# Antibody Fv variants against a transposase zinc-finger domain-containing protein

The target is the transposase IS204/IS1001/IS1096/IS1165 zinc-finger domain-containing protein from Bacillota.

Target sequence: MSNFYYIEEMLSLKEAEVTSLEMLEDKQILHLSIPKKEQCCPHCHTRTSRIKDYRSQTVFIAIVNDLPVYAQFRKRRYSCPACYRTFYPSLSFVQPYQRRSQ

Starting Fv, with heavy (HC) and light (LC) chains each numbered sequentially: VH: EVQLVESGGGLVQPGRSLRLSCTASGFSLSSSRMSWVRQAPGKGLEWVAEIVLLGSTIHTEYAESVKGRFTISRDDSKSIVYLQMNSLRTEDTALYYCTRRNRRTVGSPPEPPKKTRVWGKGTTVTVSS VL: DIQMTQSPSSVSASVGDRVTITCRASQSIILFLNWYQQKPGKAPKLLIIAAKKLYSGVPSRFSGSGSGTDFTLTISSLQPEDFASYFCQQDFDYPYTFGGGTKVEME

Modelled complex:
Amino acid sequence: MSNFYYIEEMLSLKEAEVTSLEMLEDKQILHLSIPKKEQCCPHCHTRTSRIKDYRSQTVFIAIVNDLPVYAQFRKRRYSCPACYRTFYPSLSFVQPYQRRSQ
Amino acid sequence: EVQLVESGGGLVQPGRSLRLSCTASGFSLSSSRMSWVRQAPGKGLEWVAEIVLLGSTIHTEYAESVKGRFTISRDDSKSIVYLQMNSLRTEDTALYYCTRRNRRTVGSPPEPPKKTRVWGKGTTVTVSS
Amino acid sequence: DIQMTQSPSSVSASVGDRVTITCRASQSIILFLNWYQQKPGKAPKLLIIAAKKLYSGVPSRFSGSGSGTDFTLTISSLQPEDFASYFCQQDFDYPYTFGGGTKVEME
Repeated sequence: MSNFYYIEEMLSLKEAEVTSLEMLEDKQILHLSIPKKEQCCPHCHTRTSRIKDYRSQTVFIAIVNDLPVYAQFRKRRYSCPACYRTFYPSLSFVQPYQRRSQ
Repeated sequence: EVQLVESGGGLVQPGRSLRLSCTASGFSLSSSRMSWVRQAPGKGLEWVAEIVLLGSTIHTEYAESVKGRFTISRDDSKSIVYLQMNSLRTEDTALYYCTRRNRRTVGSPPEPPKKTRVWGKGTTVTVSS
Repeated sequence: DIQMTQSPSSVSASVGDRVTITCRASQSIILFLNWYQQKPGKAPKLLIIAAKKLYSGVPSRFSGSGSGTDFTLTISSLQPEDFASYFCQQDFDYPYTFGGGTKVEME
């Protein structure tokens, strides 16, 4: 059983696995692993599992024991073999205003 | 005493490789985020790379300017962090600092504030024809 | 990458002056900003973490303020040992970028 079972259930992190909880002086970090899954290209609807690269992201989760808790994870940039465009799949635990600004 | 000592710097030609070492004492690498930060002569500070053990997985991150050319690694039994620098360029010329940030997992005791952030004195890398 | 913009790039000041240095992030970093002091030939010395928390052993004439994207380091009464360069750094999201620095020099 995962050492992080209760955290995963309480935060409804169905799309990700918590791999560690890290404690720093000023925050806590939940490290997440996002499983690789075949994706549908949002432009041409071709299914792809091709990965172009990775990008780290940090999002706010909660205040616990008076310290903020953040999730940190790598998200995959997929490439479409048909139209050659790239995209990041949407993640349900990332709110629109918490997404990395462009 | 908590200490970081960098070594392995020197003069090298562009396109060559160099490996830096950071010898750590007074703490465990397992309780640390270890980083390299560099400073070109007369310039500001640039974060280069970081290594940390997260669960059972070694996690590494790199500045875009060094991705694909530099590799950070560690040997916990020797308490050494390495920076392997390949395909060196003149813009990699800098004083390279090793740094520590304390980190804890659930159940680990807190460390004193003085030990939570540590810098070495740096080692100089000069990339020149 | 989160860009950190410091201003001014340099300031000339006298002992006793109040010195203010600003740092702006290209996106919100909440309060996860560090301030460092660096003297020539020396490693950077940490002054402030989490935008406002004075690090151990740092004199109280140093203070930090701000949150979100705009941050300030203040030296309330400049001392002779405070002539140095100052850098901000965000540690919210990789890569943990530094500002370009501010050199505080004697007039």

All structures and effects on binding are computational judgments from a predicted interface, not measurements.

## CDR-L1 and the base of CDR-H3

Mutant 1 carries LC p.Leu31Asp, at a CDR-L1 leucine with no consistent target contact. It should bind the target more avidly than the starting design, and it becomes the current lead. The aspartate only grazes target Tyr70. Elsewhere, LC Ile49 gains packing against target Asp26, HC Glu61 loses its hydrogen bond to target Ser56, and LC Asp91 loses both its backbone hydrogen bond to target Lys27 and its close approach to target Asp26. Relief of that repulsion between acids may contribute, but the edited residue's own contacts do not explain the gain.

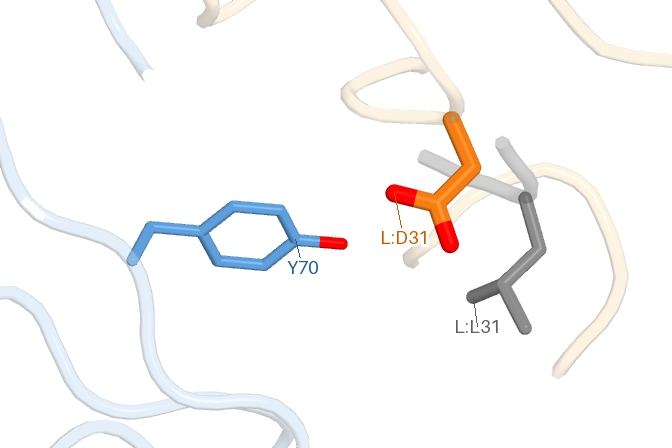
LC p.Leu31Asp with target Tyr70, showing the old side chain in gray, the new one in orange and the target in blue. Here and below, any dashes link polar atoms that lie close in one sampled model; the text counts only contacts that most of the models share.

Mutant 2, HC p.Arg117Tyr, replaces a CDR-H3 arginine that forms a salt bridge with target Glu25. The Fv is now predicted to bind less readily, so the edit is set aside. The tyrosine makes no lasting contact, which suggests that nothing in this background compensates for the lost charge pair.

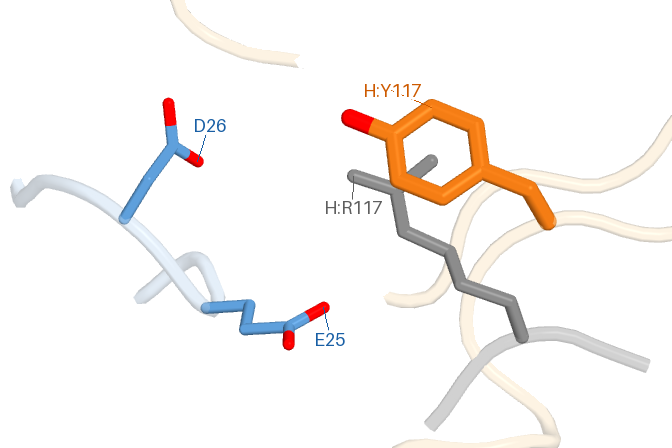
HC p.Arg117Tyr with target Glu25 and Asp26.

Mutant 3, HC p.Arg117Glu, reverses the charge of the same partner of target Glu25. The computed outcome is a steep decline in binding from the current lead. No reliable pose emerges, but an acid facing target Glu25 and Asp26 would plausibly add repulsion to the loss of the salt bridge.

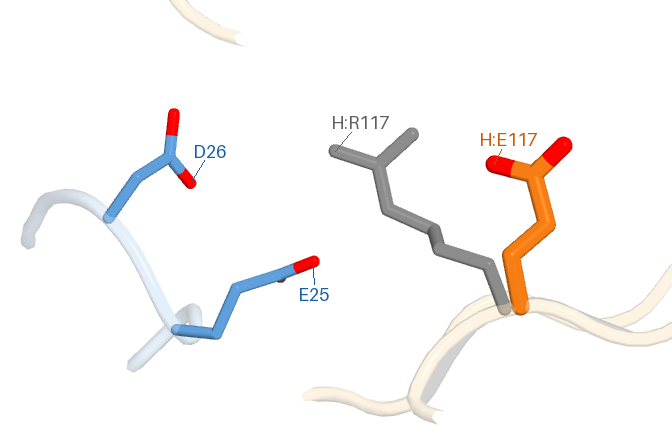
HC p.Arg117Glu laid onto the current lead's pose, with target Glu25 and Asp26.

## The heavy-chain loops and neighboring light-chain contacts

Mutant 4 combines HC p.Leu54Phe + HC p.Asn102Asp + HC p.Thr105Arg + LC p.Asp93Pro. In CDR-H2, Leu54 rests against target His31. In CDR-H3, Asn102 brushes target Leu24, and Thr105 brushes target Leu21 and Met23. In CDR-L3, Asp93 hydrogen-bonds to target Ser56. Predicted binding goes down sharply, and the set is dropped. The complex is too uncertain for new contacts to be read. Extra bulk, altered charges and a proline-constrained backbone are all possible causes, and none is isolated.

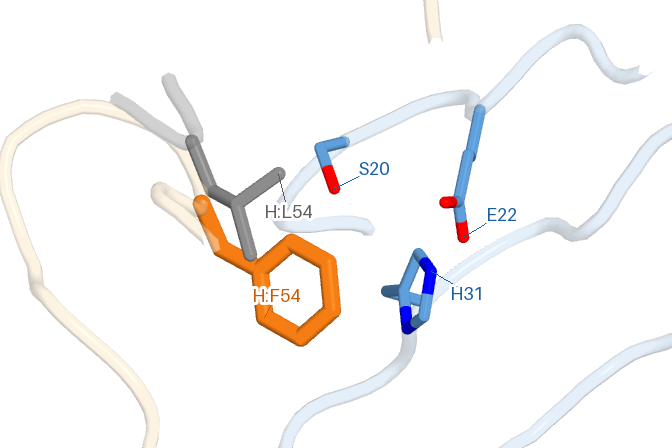
HC p.Leu54Phe with target Ser20, Glu22 and His31.

Mutant 5, HC p.Arg33Gln, changes a CDR-H1 arginine that is salt-bridged to target Glu22. There is reason to expect much weaker binding, and the arginine stays. The Fv cannot be placed with confidence. Glutamine can donate hydrogen bonds but is shorter and uncharged, so the site probably depends on arginine's charge, its reach or both.

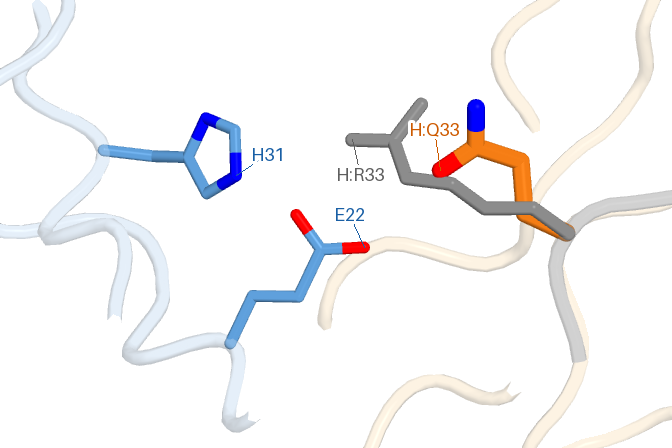
HC p.Arg33Gln laid onto the current lead's pose, with target Glu22 and His31.

Mutant 6 carries HC p.Arg33Thr + HC p.Arg103Asn + HC p.Arg104Leu + LC p.Phe92Ser. HC Arg33 and CDR-H3 Arg103 both pair with target Glu22. HC Arg104 lies against target Met23 and shares a main-chain hydrogen bond with it, while CDR-L3 Phe92 leans on target Thr58. This mutant should bind far less avidly than the current lead, and it yields no dependable pose. Given mutant 5, losing HC Arg33 could be enough, though the other edits may add to the cost.

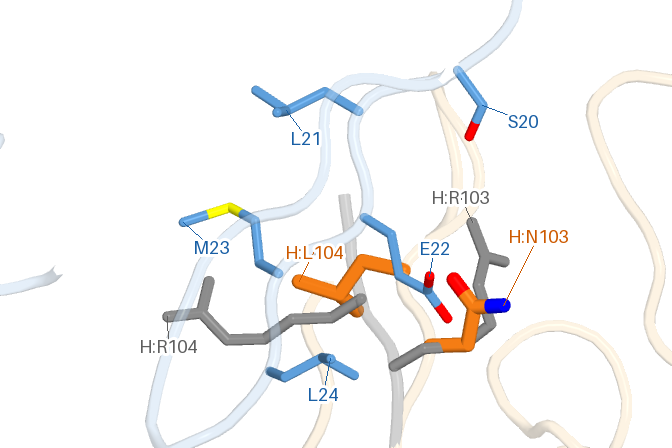
HC p.Arg103Asn + HC p.Arg104Leu laid onto the current lead's pose, with target Ser20 through Leu24.

Mutant 7 carries HC p.Leu54Val + HC p.Arg104Tyr + HC p.Arg117Tyr + LC p.Phe92Arg. The original residues contact target His31, Met23, Glu25 and Thr58, respectively. The modelled Fv now binds much less readily, and its position on the target is unresolved. HC p.Arg117Tyr is already unfavorable alone, and the larger drop here suggests a further penalty among the other edits.

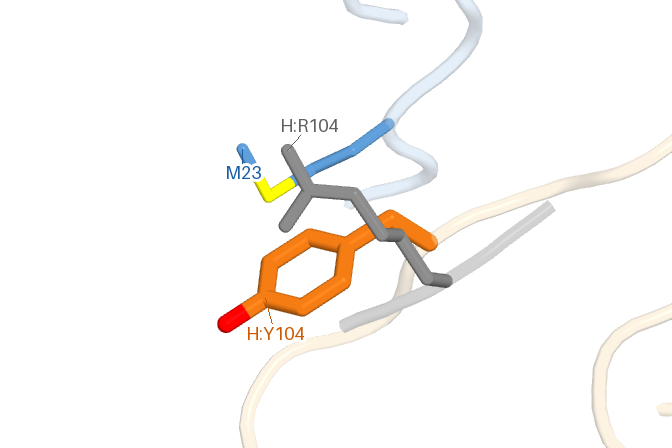
HC p.Arg104Tyr laid onto the current lead's pose, with target Met23.

Mutant 8 combines HC p.Arg33Asn + HC p.Arg101Lys + HC p.Asn102Asp + LC p.Ile49Val. HC Arg33 pairs with target Glu22, and CDR-H3 Arg101 pairs with target Asp26 while lying near the like charge of target Lys27. HC Asn102 skims target Leu24, and framework LC Ile49 sits against target Glu25 and Asp26. The predicted outcome is a large decline in binding, so the current lead stands. No trustworthy pose is available. Removal of HC Arg33 is again a likely contributor, but the edits cannot be judged separately.

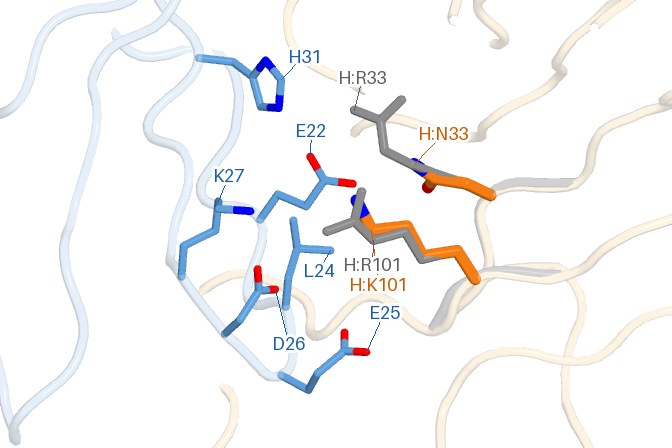
HC p.Arg101Lys + HC p.Arg33Asn laid onto the current lead's pose, with target Glu22, Leu24 through Lys27, and His31.

Mutant 9 edits only CDR-H3: HC p.Arg103Ser + HC p.Val106Pro + HC p.Ser108Thr + HC p.Arg117Tyr. HC Arg103 and Arg117 form salt bridges with target Glu22 and Glu25, respectively. HC Val106 covers target Leu21 and Met23, and HC Ser108 has no consistent contact. Computed binding goes up, and all four edits pass into the current lead.

HC Ser103 stays against target Glu22 and hydrogen-bonds to it, and HC Leu54 now also meets that glutamate. HC Pro106 keeps the valine's hydrophobic contacts, HC Thr108 remains unengaged, and HC Tyr117 only grazes target Glu25 and Asp26. Serine may ease crowding around the glutamate, and proline may stiffen the loop, but no single edit can be credited. The tyrosine's cost in mutant 2 appears to be either outweighed or altered in this loop.

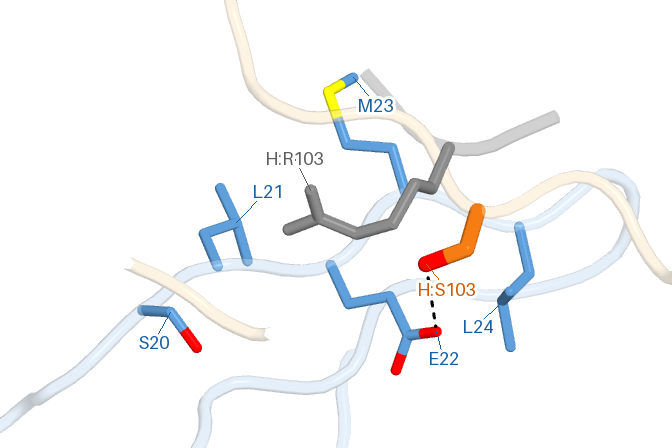
HC p.Arg103Ser with target Ser20 through Leu24.

## CDR-L3 and the contact segment of CDR-H3

Mutant 10, LC p.Asp93Leu, replaces an aspartate that only lightly contacts target Ser56 in the current lead. The edit is expected to make binding much weaker and is not kept. No credible pose results, and so faint a contact does not explain so large a loss. The small, charged side chain may support the shape of CDR-L3 or suit its polar surroundings.

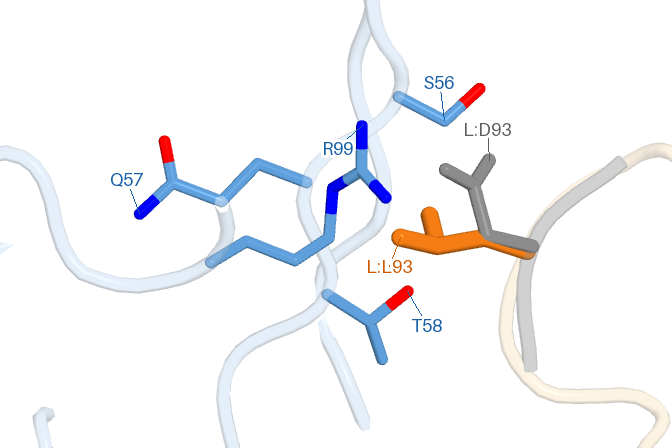
LC p.Asp93Leu laid onto the current lead's pose, with target Ser56, Gln57, Thr58 and Arg99.

Mutant 11, HC p.Ser103Lys, puts a positive charge where serine touches and hydrogen-bonds to target Glu22. It should bind about as well as the current lead, which keeps its serine. The lysine lies against target Glu22 without a salt bridge, and the pose shifts. HC Thr60 gains a backbone hydrogen bond to target Arg74, and LC Asp31 pairs with target Lys27 while nearing the like charge of target Asp26. HC Leu54 leaves target Glu22, and HC Arg101 loses both its bridge to target Asp26 and its proximity to target Lys27. These changes may roughly cancel.

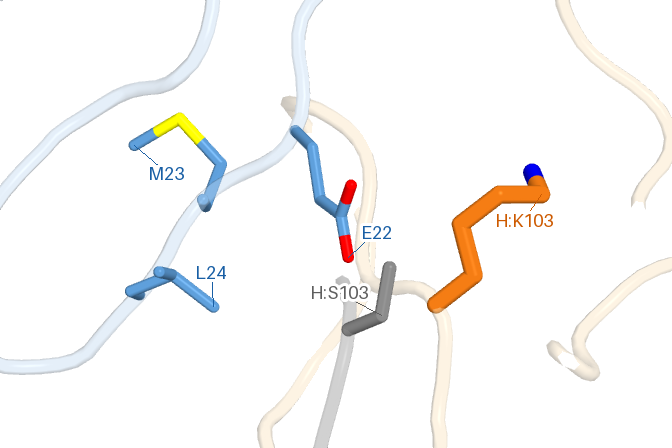
HC p.Ser103Lys with target Glu22, Met23 and Leu24.

Mutant 12, HC p.Arg104Leu, alters the residue that holds target Met23 through packing and a main-chain hydrogen bond. The Fv is now predicted to bind far less readily, and the arginine is retained. Leucine preserves the hydrogen bond but loses the packing. LC Lys53 takes over from LC Ile49 against target Glu25 and forms a salt bridge, and LC Phe92 gains a backbone hydrogen bond to target Thr58. Those gains apparently fall short. Arginine's long side chain may cover the methionine better than a branched one, and its charge may suit this acidic region.

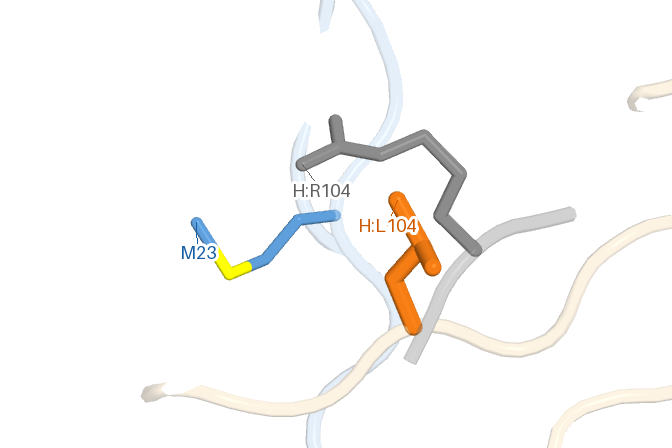
HC p.Arg104Leu with target Met23.

Mutant 13, LC p.Asp93Trp, places a large aromatic ring where aspartate skims target Ser56. The modelled outcome is a severe decline in binding, so the aspartate stays. Tryptophan hydrogen-bonds to target Ser56 and lies against it and target Gln72. LC Phe92 gains a backbone hydrogen bond to target Gln72, while LC Phe32 loses its packing with target Thr58. These contacts explain the decline poorly. Together with mutant 10, the result suggests that aspartate's size or charge matters more than added contact.

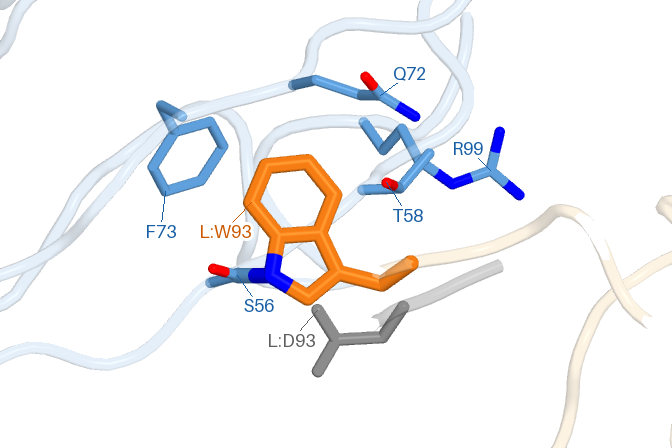
LC p.Asp93Trp with target Ser56, Thr58, Gln72, Phe73 and Arg99.

Mutant 14, LC p.Phe92Ile, exchanges the ring resting on target Thr58 for a branched aliphatic group. Predicted binding goes up, and this mutant becomes the current lead. Isoleucine keeps that packing and adds a backbone hydrogen bond to target Gln72. A more compact hydrophobic residue may let the loop settle better. The same bond appears in mutant 13, so it does not by itself ensure a gain.

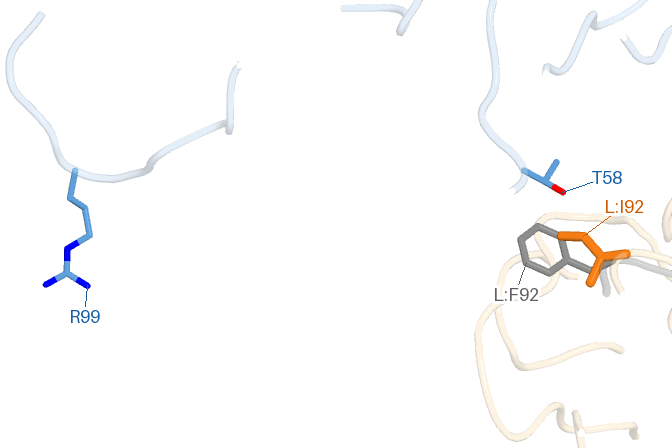
LC p.Phe92Ile with target Thr58 and Arg99.

## CDR-L2 beside target Glu25

Mutant 15, LC p.Lys53Tyr, removes a lysine that is salt-bridged to target Glu25 in the current lead. Binding is expected to be neither appreciably stronger nor weaker, and the edit is not carried forward. Tyrosine finds no stable contact, and LC Ala50 loses its packing against target Asp26. The bridge seems to contribute little, as is common when water competes for charged groups.

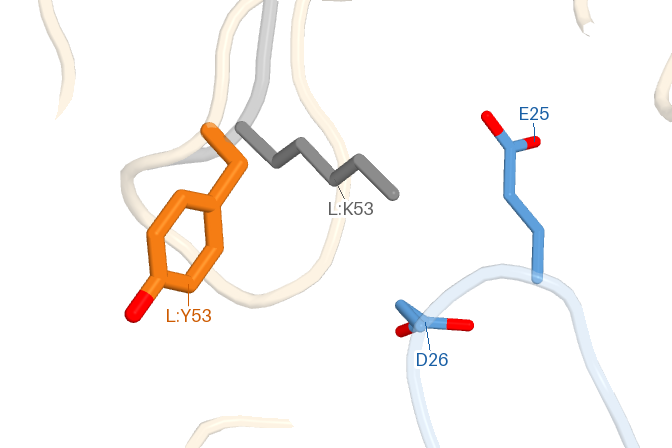
LC p.Lys53Tyr with target Glu25 and Asp26.

Mutant 16, LC p.Tyr55Met, replaces a tyrosine that just reaches target Glu25. It should bind much as the current lead does, and the tyrosine is kept. Methionine makes no persistent contact, and HC Thr116 loses its hydrogen bond to target Glu25. Both lost interactions therefore appear minor.

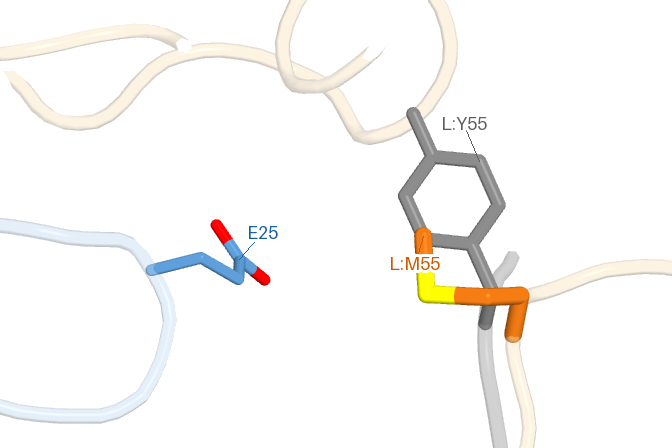
LC p.Tyr55Met with target Glu25.

## The interface as a whole

Mutant 14 ranks highest in the series. It differs from the start by HC p.Arg103Ser + HC p.Val106Pro + HC p.Ser108Thr + HC p.Arg117Tyr + LC p.Leu31Asp + LC p.Phe92Ile. Its predicted binding is far better than that of the starting design, and its interface is modelled with moderate confidence.

Final sequence: VH: EVQLVESGGGLVQPGRSLRLSCTASGFSLSSSRMSWVRQAPGKGLEWVAEIVLLGSTIHTEYAESVKGRFTISRDDSKSIVYLQMNSLRTEDTALYYCTRRNSRTPGTPPEPPKKTYVWGKGTTVTVSS VL: DIQMTQSPSSVSASVGDRVTITCRASQSIIDFLNWYQQKPGKAPKLLIIAAKKLYSGVPSRFSGSGSGTDFTLTISSLQPEDFASYFCQQDIDYPYTFGGGTKVEME

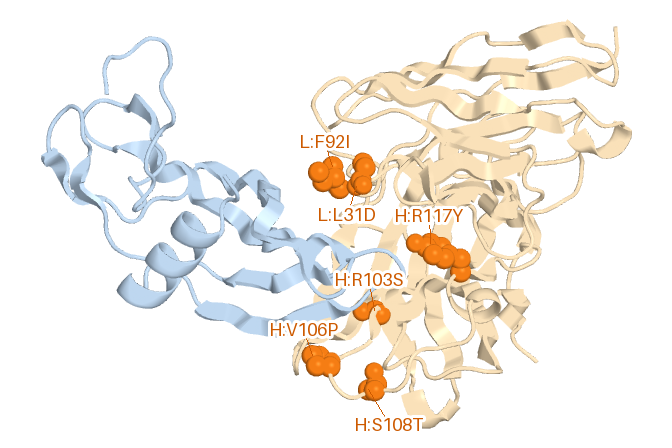
The whole final complex, with the target in pale blue, the Fv in pale orange and side chains that differ from the start as orange spheres.

The predictions favor a heavy chain that follows the target strand from Leu21 to Met23. Arginine is preferred at HC 33, for a salt bridge with target Glu22, and at HC 104, for packing along target Met23 beside the main-chain hydrogen bond. HC 103 needs no positive charge, since serine serves as well as lysine. Nonpolar HC Pro106 covers target Leu21 and Met23, and HC Leu54 meets target Glu22 and His31, though neither position is tested alone.

On the light chain, the predictions favor isoleucine over phenylalanine at LC 92 against target Thr58, aspartate at LC 93 beside target Ser56, and aspartate over leucine at LC 31. The unedited LC Ile30 and Phe32 supply nonpolar packing around target Thr58 and Tyr70. The acidic target loop at Glu25 and Asp26 is met by LC Lys53 and HC Arg101, but the value of individual salt bridges there appears to depend on context.

The changes to avoid, by these predictions, are removing HC Arg33 or Arg104, placing an acid at HC 117 opposite target Glu25, and putting a bulky hydrophobic residue at LC 93, even one that adds contacts.